Substitutions in a minibinder against a Bacteroidota hydrolase

The target is a hydrolase from Bacteroidota.

Target sequence: MIIAVDFDGTIHSGNYPAIGYIRPDVKEVLQNLRKEGHYIIIWTCRTGDDLLVAINWLLENKIEFDKINDNHPDNIKTYAGNTRKVYADVYVDDKQVGFLPRWREIEDYINKISSNQALMI

Starting binder sequence: SEADAAIDRIAARRGVLSLDERLMGVADIYAKFTRAGTLSKSALERIRRMVQQIRRDERRAHQ

Here is the predicted structure of the unmutated complex.
């Protein structure tokens, strides 16, 4: 599945433009999701220098992802366009309706729904 | 290494690629080789230095 993940407040606990502590378990969960064949898109409003700082931070902390602020290349090809909205099967953002779950709960949810999709194929 | 070759290709296109294209290209190299489990410590350091160079180029473009 394609999973869109916000940066500020979702991967780390700081307030934009500052970057705070890595949220609990996020590094391991993202690694596990990629091992399961999921595609991680970091979807952030950061631009310019703020985005460069964020990318450097991701690399320093070895946070894994597949793409930043872009659609999955197969979807761009299939639909002959690159939409402003990032297409994903799951969206993870601390500003979602309700509270951001713990990352282990997010992992469990994604594994549950991806197992149902695999059975239907 | 394949990661080093990919880094070299981005560096060679510095004058052609936009700052965003270079940055996304660097991120794509990181993503590919971390997925494969074949990103060496030295290649990671090259990528991080390239991000810092892109940052310096952005600052000059902003002037």
């Amino acid at each position: 599945m394609i999973i869109a993940v916000d940066f500020d407040g979702t991967i780390h606990s700081g307030n934009y433009p500052a970057i705070g502590y890595i949220r609990p378990d996020v590094k391991e969960v993202l690694q596990n999701l990629r091992k399961e064949g999921h595609y991680i898109i970091i979807w952030t409003c950061r631009t310019g220098d703020d985005l460069l700082v964020a990318i450097n931070w991701l690399l320093e902390n070895k946070i894994e992802f597949d793409k930043i602020n872009d659609n999955h290349p197969d979807n761009i090809k299939t639909y002959a366009g690159n939409t402003r909205k990032v297409y994903a099967d799951v969206y993870v953002d601390d500003k979602q309706v309700g509270f951001l779950p713990r990352w282990r709960e997010i992992e469990d949810y994604i594994n549950k729904i991806s197992s149902n999709q695999a059975l239907m194929i | 290494s394949e990661a080093d070759a990919a880094i070299d290709r981005i560096a060679a296109r510095r004058g052609v690629l936009s700052l965003d294209e270079r940055l996304m290209g660097v991120a794509d190299i990181y993503a590919k080789f971390t997925r494969a489990g074949t990103l060496s410590k030295s290649a990671l350091e090259r990528i991080r230095r390239m991000v810092q160079q892109i940052r310096r180029d952005e600052r000059r473009a902003h002037q």

All structures and outcomes here are computed predictions, not measurements, and real binding may differ.

The first mutant carries I47L, in the binder's third helix, and is predicted to outperform the starting design by a wide margin. Ile47 rests against target Leu59, whereas Leu47 only grazes it. Binder Val51 gains contacts with target Leu52 and Asn56, while binder Arg55 and Arg59 lose contacts with target Asp49. Leucine lacks isoleucine's branch near the backbone and may let the helix settle differently. This mutant becomes the current lead.

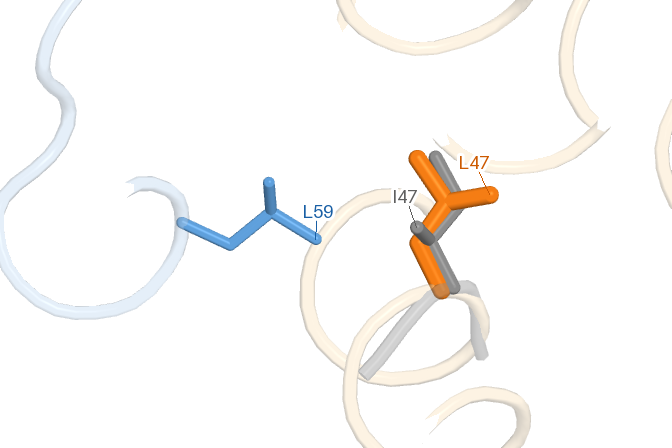
I47L beside target Leu59, with the old side chain in gray, the new one in orange and the target's residues in blue. The close-ups each come from a single predicted structure, whose polar contacts are dashed; the text follows the consensus of the predictions, so the two can differ.

The predicted outcome of E58W, further along the third helix, is better engagement of the target. Glu58 puts a negative charge near target Asp49, whereas Trp58 lies against target Gly48, Asp49 and Leu52. Both the relief of repulsion and the broad ring surface may contribute. The substitution is carried forward.

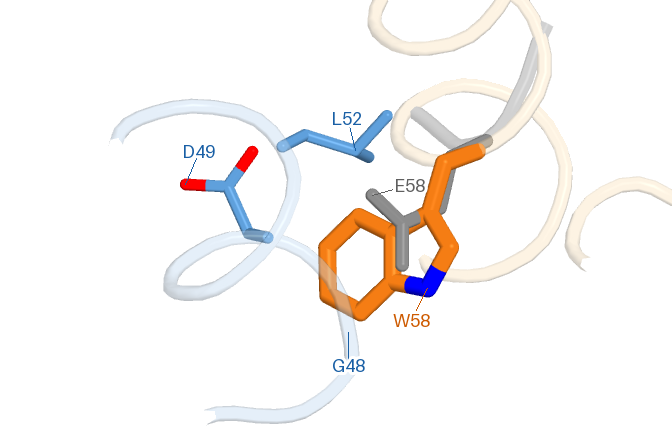
E58W with target Gly48, Asp49 and Leu52.

L47F is expected to weaken affinity greatly. Phe47 makes fuller contact with target Leu59 than Leu47 does. Isoleucine also makes fuller contact and also fares worse than leucine, so the fit of the helix probably matters more than touching Leu59 from here. Leu47 stays.

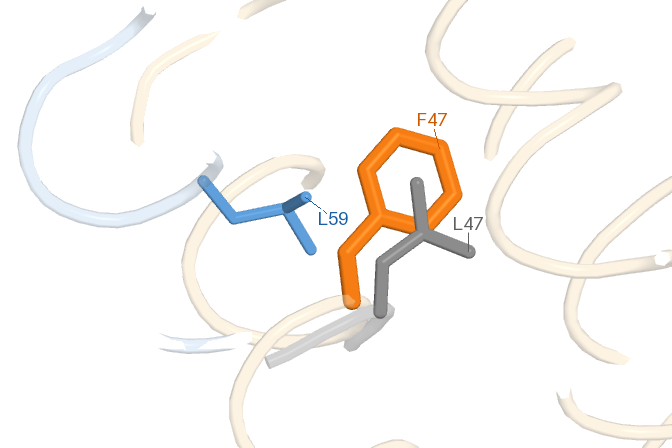
L47F with target Leu59.

The binder with A31G, in the second helix, is a predicted hit comparable to the current lead. Gly31 keeps the backbone hydrogen bond to target Arg34 but loses alanine's contact with target Asp66. The methyl group appears dispensable, but removing it brings no gain, and Ala31 is kept.

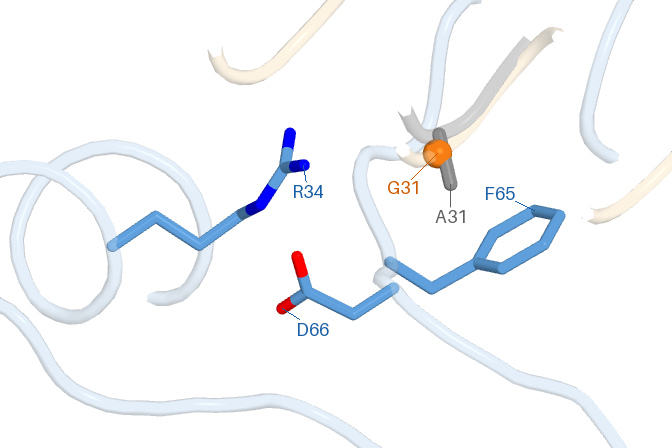
A31G with target Arg34, Phe65 and Asp66.

With Y30V, also in the second helix, the binder is predicted to fall far short of the current lead. Tyr30 touches target Leu59, Lys62, Ile63 and Phe65 and hydrogen bonds to the Ile63 backbone. The shorter Val30 meets target Ile55, Leu59 and Phe65 but cannot supply that bond, and binder Ala31 and Thr34 lose their hydrogen bonds to target Arg34. Tyrosine seems to anchor this stretch of helix, and it is retained.

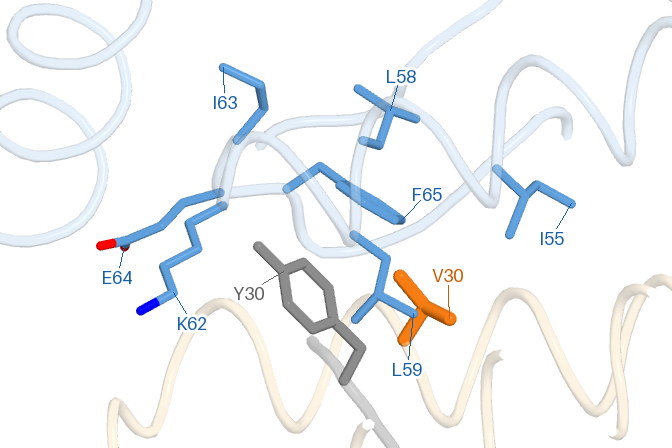
Y30V with target Ile55, Leu59, Lys62, Ile63 and Phe65 among the residues drawn.

The computed outcome of Y30M is a large loss of engagement. Met30 reaches target Leu58, Leu59 and Phe65, but the hydrogen bond to target Ile63 again disappears, as does the one from binder Thr34 to target Arg34. Taken with valine, this suggests that hydrophobic contact alone cannot replace a ring tipped with a hydroxyl. Tyr30 stays.

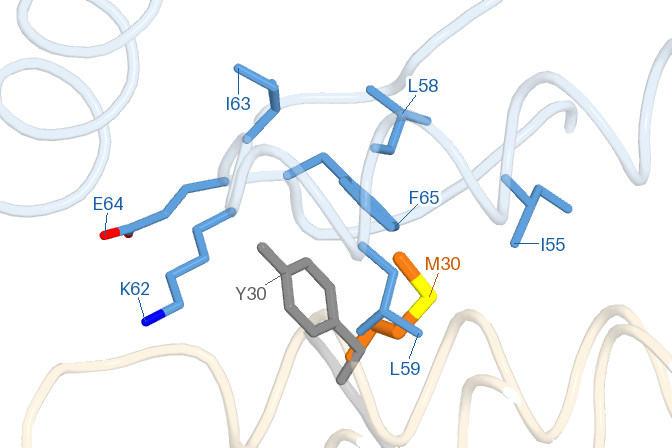
Y30M with nearby target residues, including Leu58, Leu59, Ile63 and Phe65.

A31S leaves predicted affinity about where it is. Ser31 preserves alanine's contacts and adds a hydrogen bond to target Asp66, while binder Leu23 and Ala27 lose some hydrophobic contacts. These changes may offset each other, or the new bond may be worth little in competition with water. Serine is not adopted.

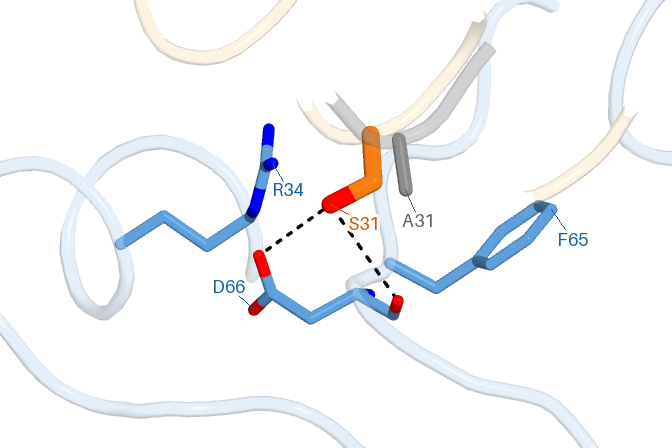
A31S with target Arg34, Phe65 and Asp66.

The binder with R55Q, in the third helix, is modelled as a hit on a par with the current lead. Gln55 replaces arginine's salt bridge to target Asp49 with a hydrogen bond and still touches target Leu52. A positive charge seems unnecessary here, and the lead is unchanged.

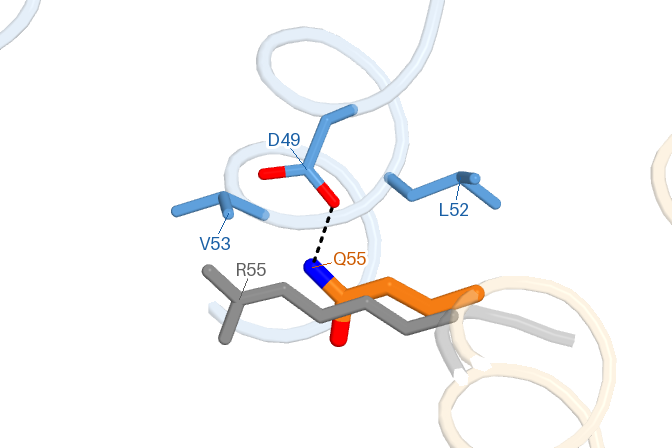
R55Q with target Asp49, Leu52 and Val53.

With A27L, in the second helix, the binder is predicted to outperform the current lead. Ala27 touches target Phe65 and Ile68. Leu27 keeps both and extends to target Ile55, which binder Val51 now meets too. Better filling of this hydrophobic patch plausibly outweighs the contacts lost between binder Leu23 and target Leu51 and between binder Tyr30 and target Lys62. Leu27 joins the lead.

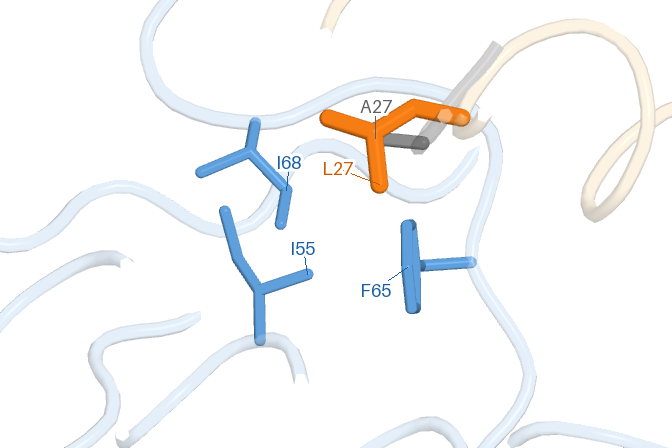
A27L with target Ile55, Phe65 and Ile68.

The predicted outcome of V16E, in the first helix, is essentially no change in engagement. Neither valine nor glutamate makes lasting contact with the target, which probably explains why the new charge is tolerated. Val16 is kept.

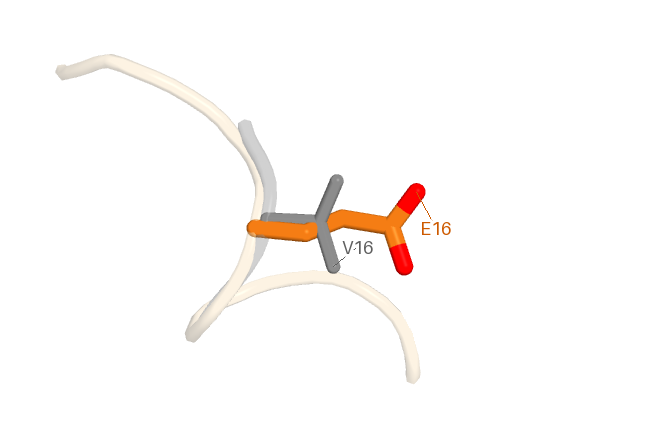
V16E, with no target residue near enough to be drawn.

L44E, in the third helix, is expected to leave affinity much as it is. Leu44 lies against target Leu59 and Lys62. Glu44 instead forms a salt bridge with that lysine, while binder Arg48 loses its bridge to target Glu60. The trade appears even, and Leu44 remains.

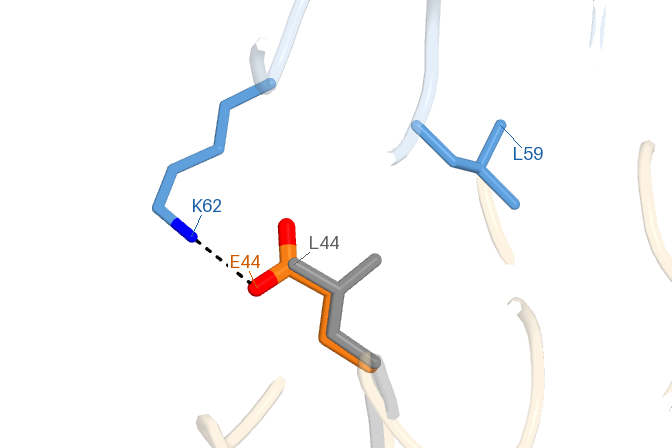
L44E with target Leu59 and Lys62.

The binder with R55L is a predicted hit similar to the current lead. Leu55 keeps arginine's contacts with target Asp49 and Leu52 but cannot form the salt bridge. As with glutamine, the charge pair seems to add little, which is common for bridges exposed to water. The substitution is not kept.

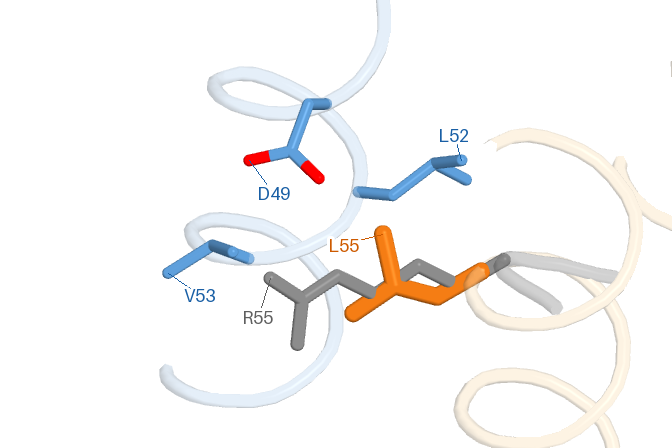
R55L with target Asp49, Leu52 and Val53.

With A31L, the binder is predicted to underperform the current lead severely. Leu31 touches target Phe65, giving up alanine's contact with target Asp66 and its backbone hydrogen bond to target Arg34. The binder shifts, gaining contacts at target Gly48 and Leu51, while its Tyr30 loses hold of target Ile63 and Phe65. Since glycine and serine are tolerated, leucine is probably too bulky for the original fit. Ala31 stays.

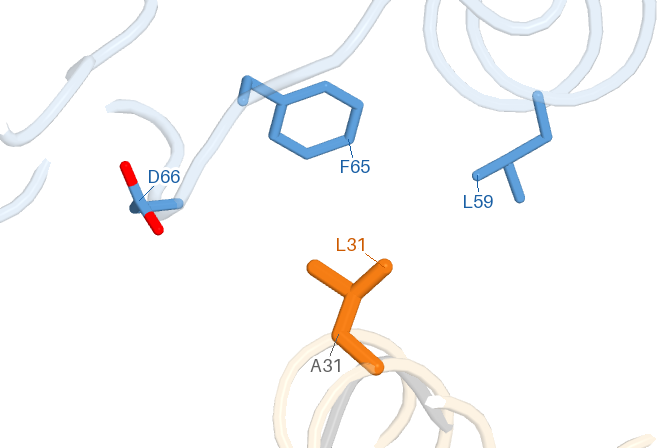
A31L, with the old binder laid onto the new pose, beside target Leu59, Phe65 and Asp66.

The computed outcome of R35E, in the second helix, is no appreciable change in engagement. Arg35 forms a salt bridge with target Asp66 and hydrogen bonds to the backbone of target Arg34 and His38, but sits near the positive charge of that arginine. Glu35 loses those bonds, still touches target Arg34 and lies near the negative Asp66. One repulsion replaces another, and the contacts do not explain why the lost bonds cost so little. Arg35 is retained.

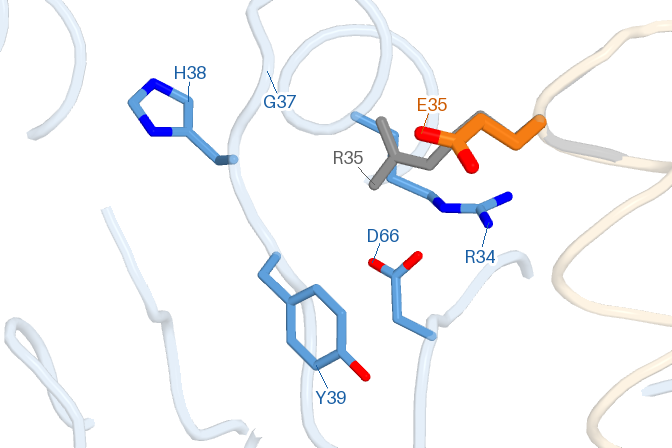
R35E with target Arg34, Gly37, His38, Tyr39 and Asp66.

L44D leaves modelled affinity about the same. Like glutamate, Asp44 exchanges leucine's nonpolar contacts for a salt bridge to target Lys62. Binder Arg48 again loses its bridge to target Glu60, and binder Ile54 parts from target Leu52. Either acid apparently compensates without adding anything, so Leu44 stays.

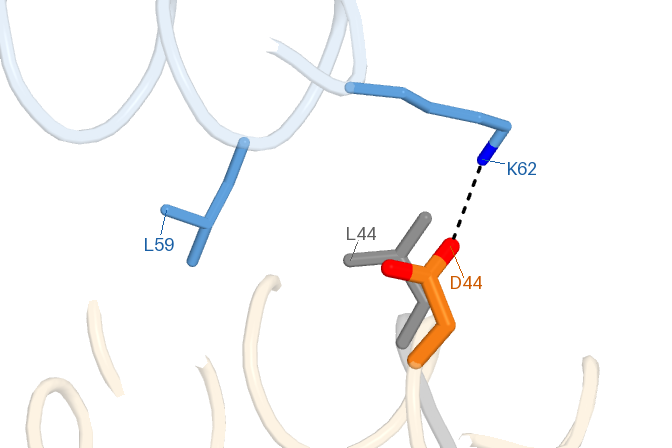
L44D with target Leu59 and Lys62.

The binder with R55M is expected to be a hit comparable to the current lead. Met55 gives up the salt bridge to target Asp49 and lies against target Leu52 and Val53, while binder Arg59 gains contact with that aspartate. Every residue tried at binder position 55 touches target Leu52, which may be all that is needed. The lead is unchanged.

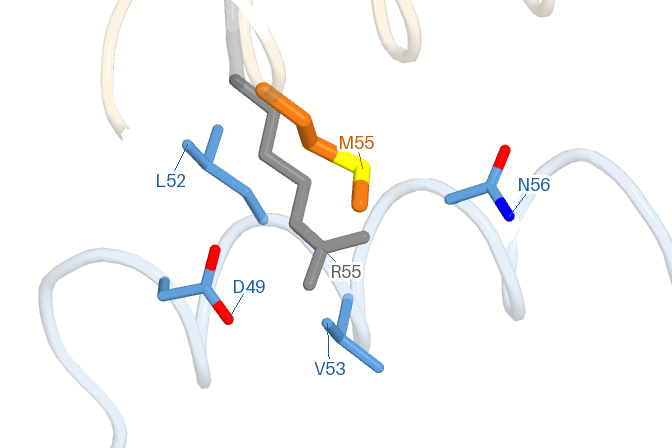
R55M with target Asp49, Leu52, Val53 and Asn56.

With R35Q, the binder is predicted to perform like the current lead. Gln35 loses the links to target His38 and Asp66, but hydrogen bonds to both the backbone and side chain of target Arg34 without charge repulsion. These effects may balance, and Arg35 is kept.

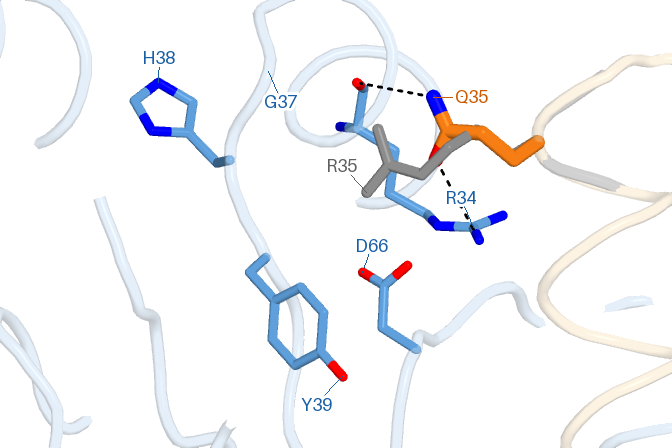
R35Q with target Arg34, Gly37, His38, Tyr39 and Asp66.

The best design overall combines A27L, I47L and E58W. It is predicted to be far better than the start, and its interface is modelled with confidence.

Final binder sequence: SEADAAIDRIAARRGVLSLDERLMGVLDIYAKFTRAGTLSKSALERLRRMVQQIRRDWRRAHQ

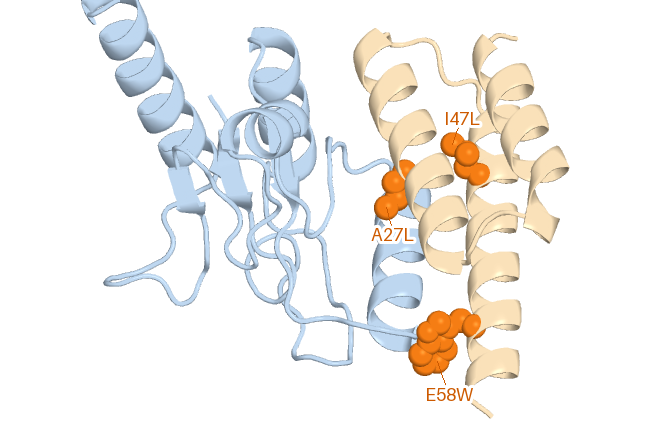
The final complex, with the target in pale blue, the binder in pale orange and the side chains changed by A27L, I47L and E58W as orange spheres.

Against this target, the predictions favor a binder whose second and third helices cover the hydrophobic surface formed by target Leu52, Ile55, Leu59, Phe65 and Ile68. On the second helix, they favor leucine at position 27 to reach target Ile55, tyrosine at 30 to combine ring contacts with a hydrogen bond to the target's Ile63 backbone, and a small residue at 31. On the third, they favor leucine at 47 and tryptophan over glutamate at 58, beside target Asp49.

Binder positions 35, 44 and 55 touch the target but accept each change of charge tried, as does position 16 away from the interface, so rearranging their charges offers little predicted benefit. The choices to avoid, by these predictions, are valine or methionine at binder position 30, a side chain as bulky as leucine at 31, and isoleucine or phenylalanine at 47.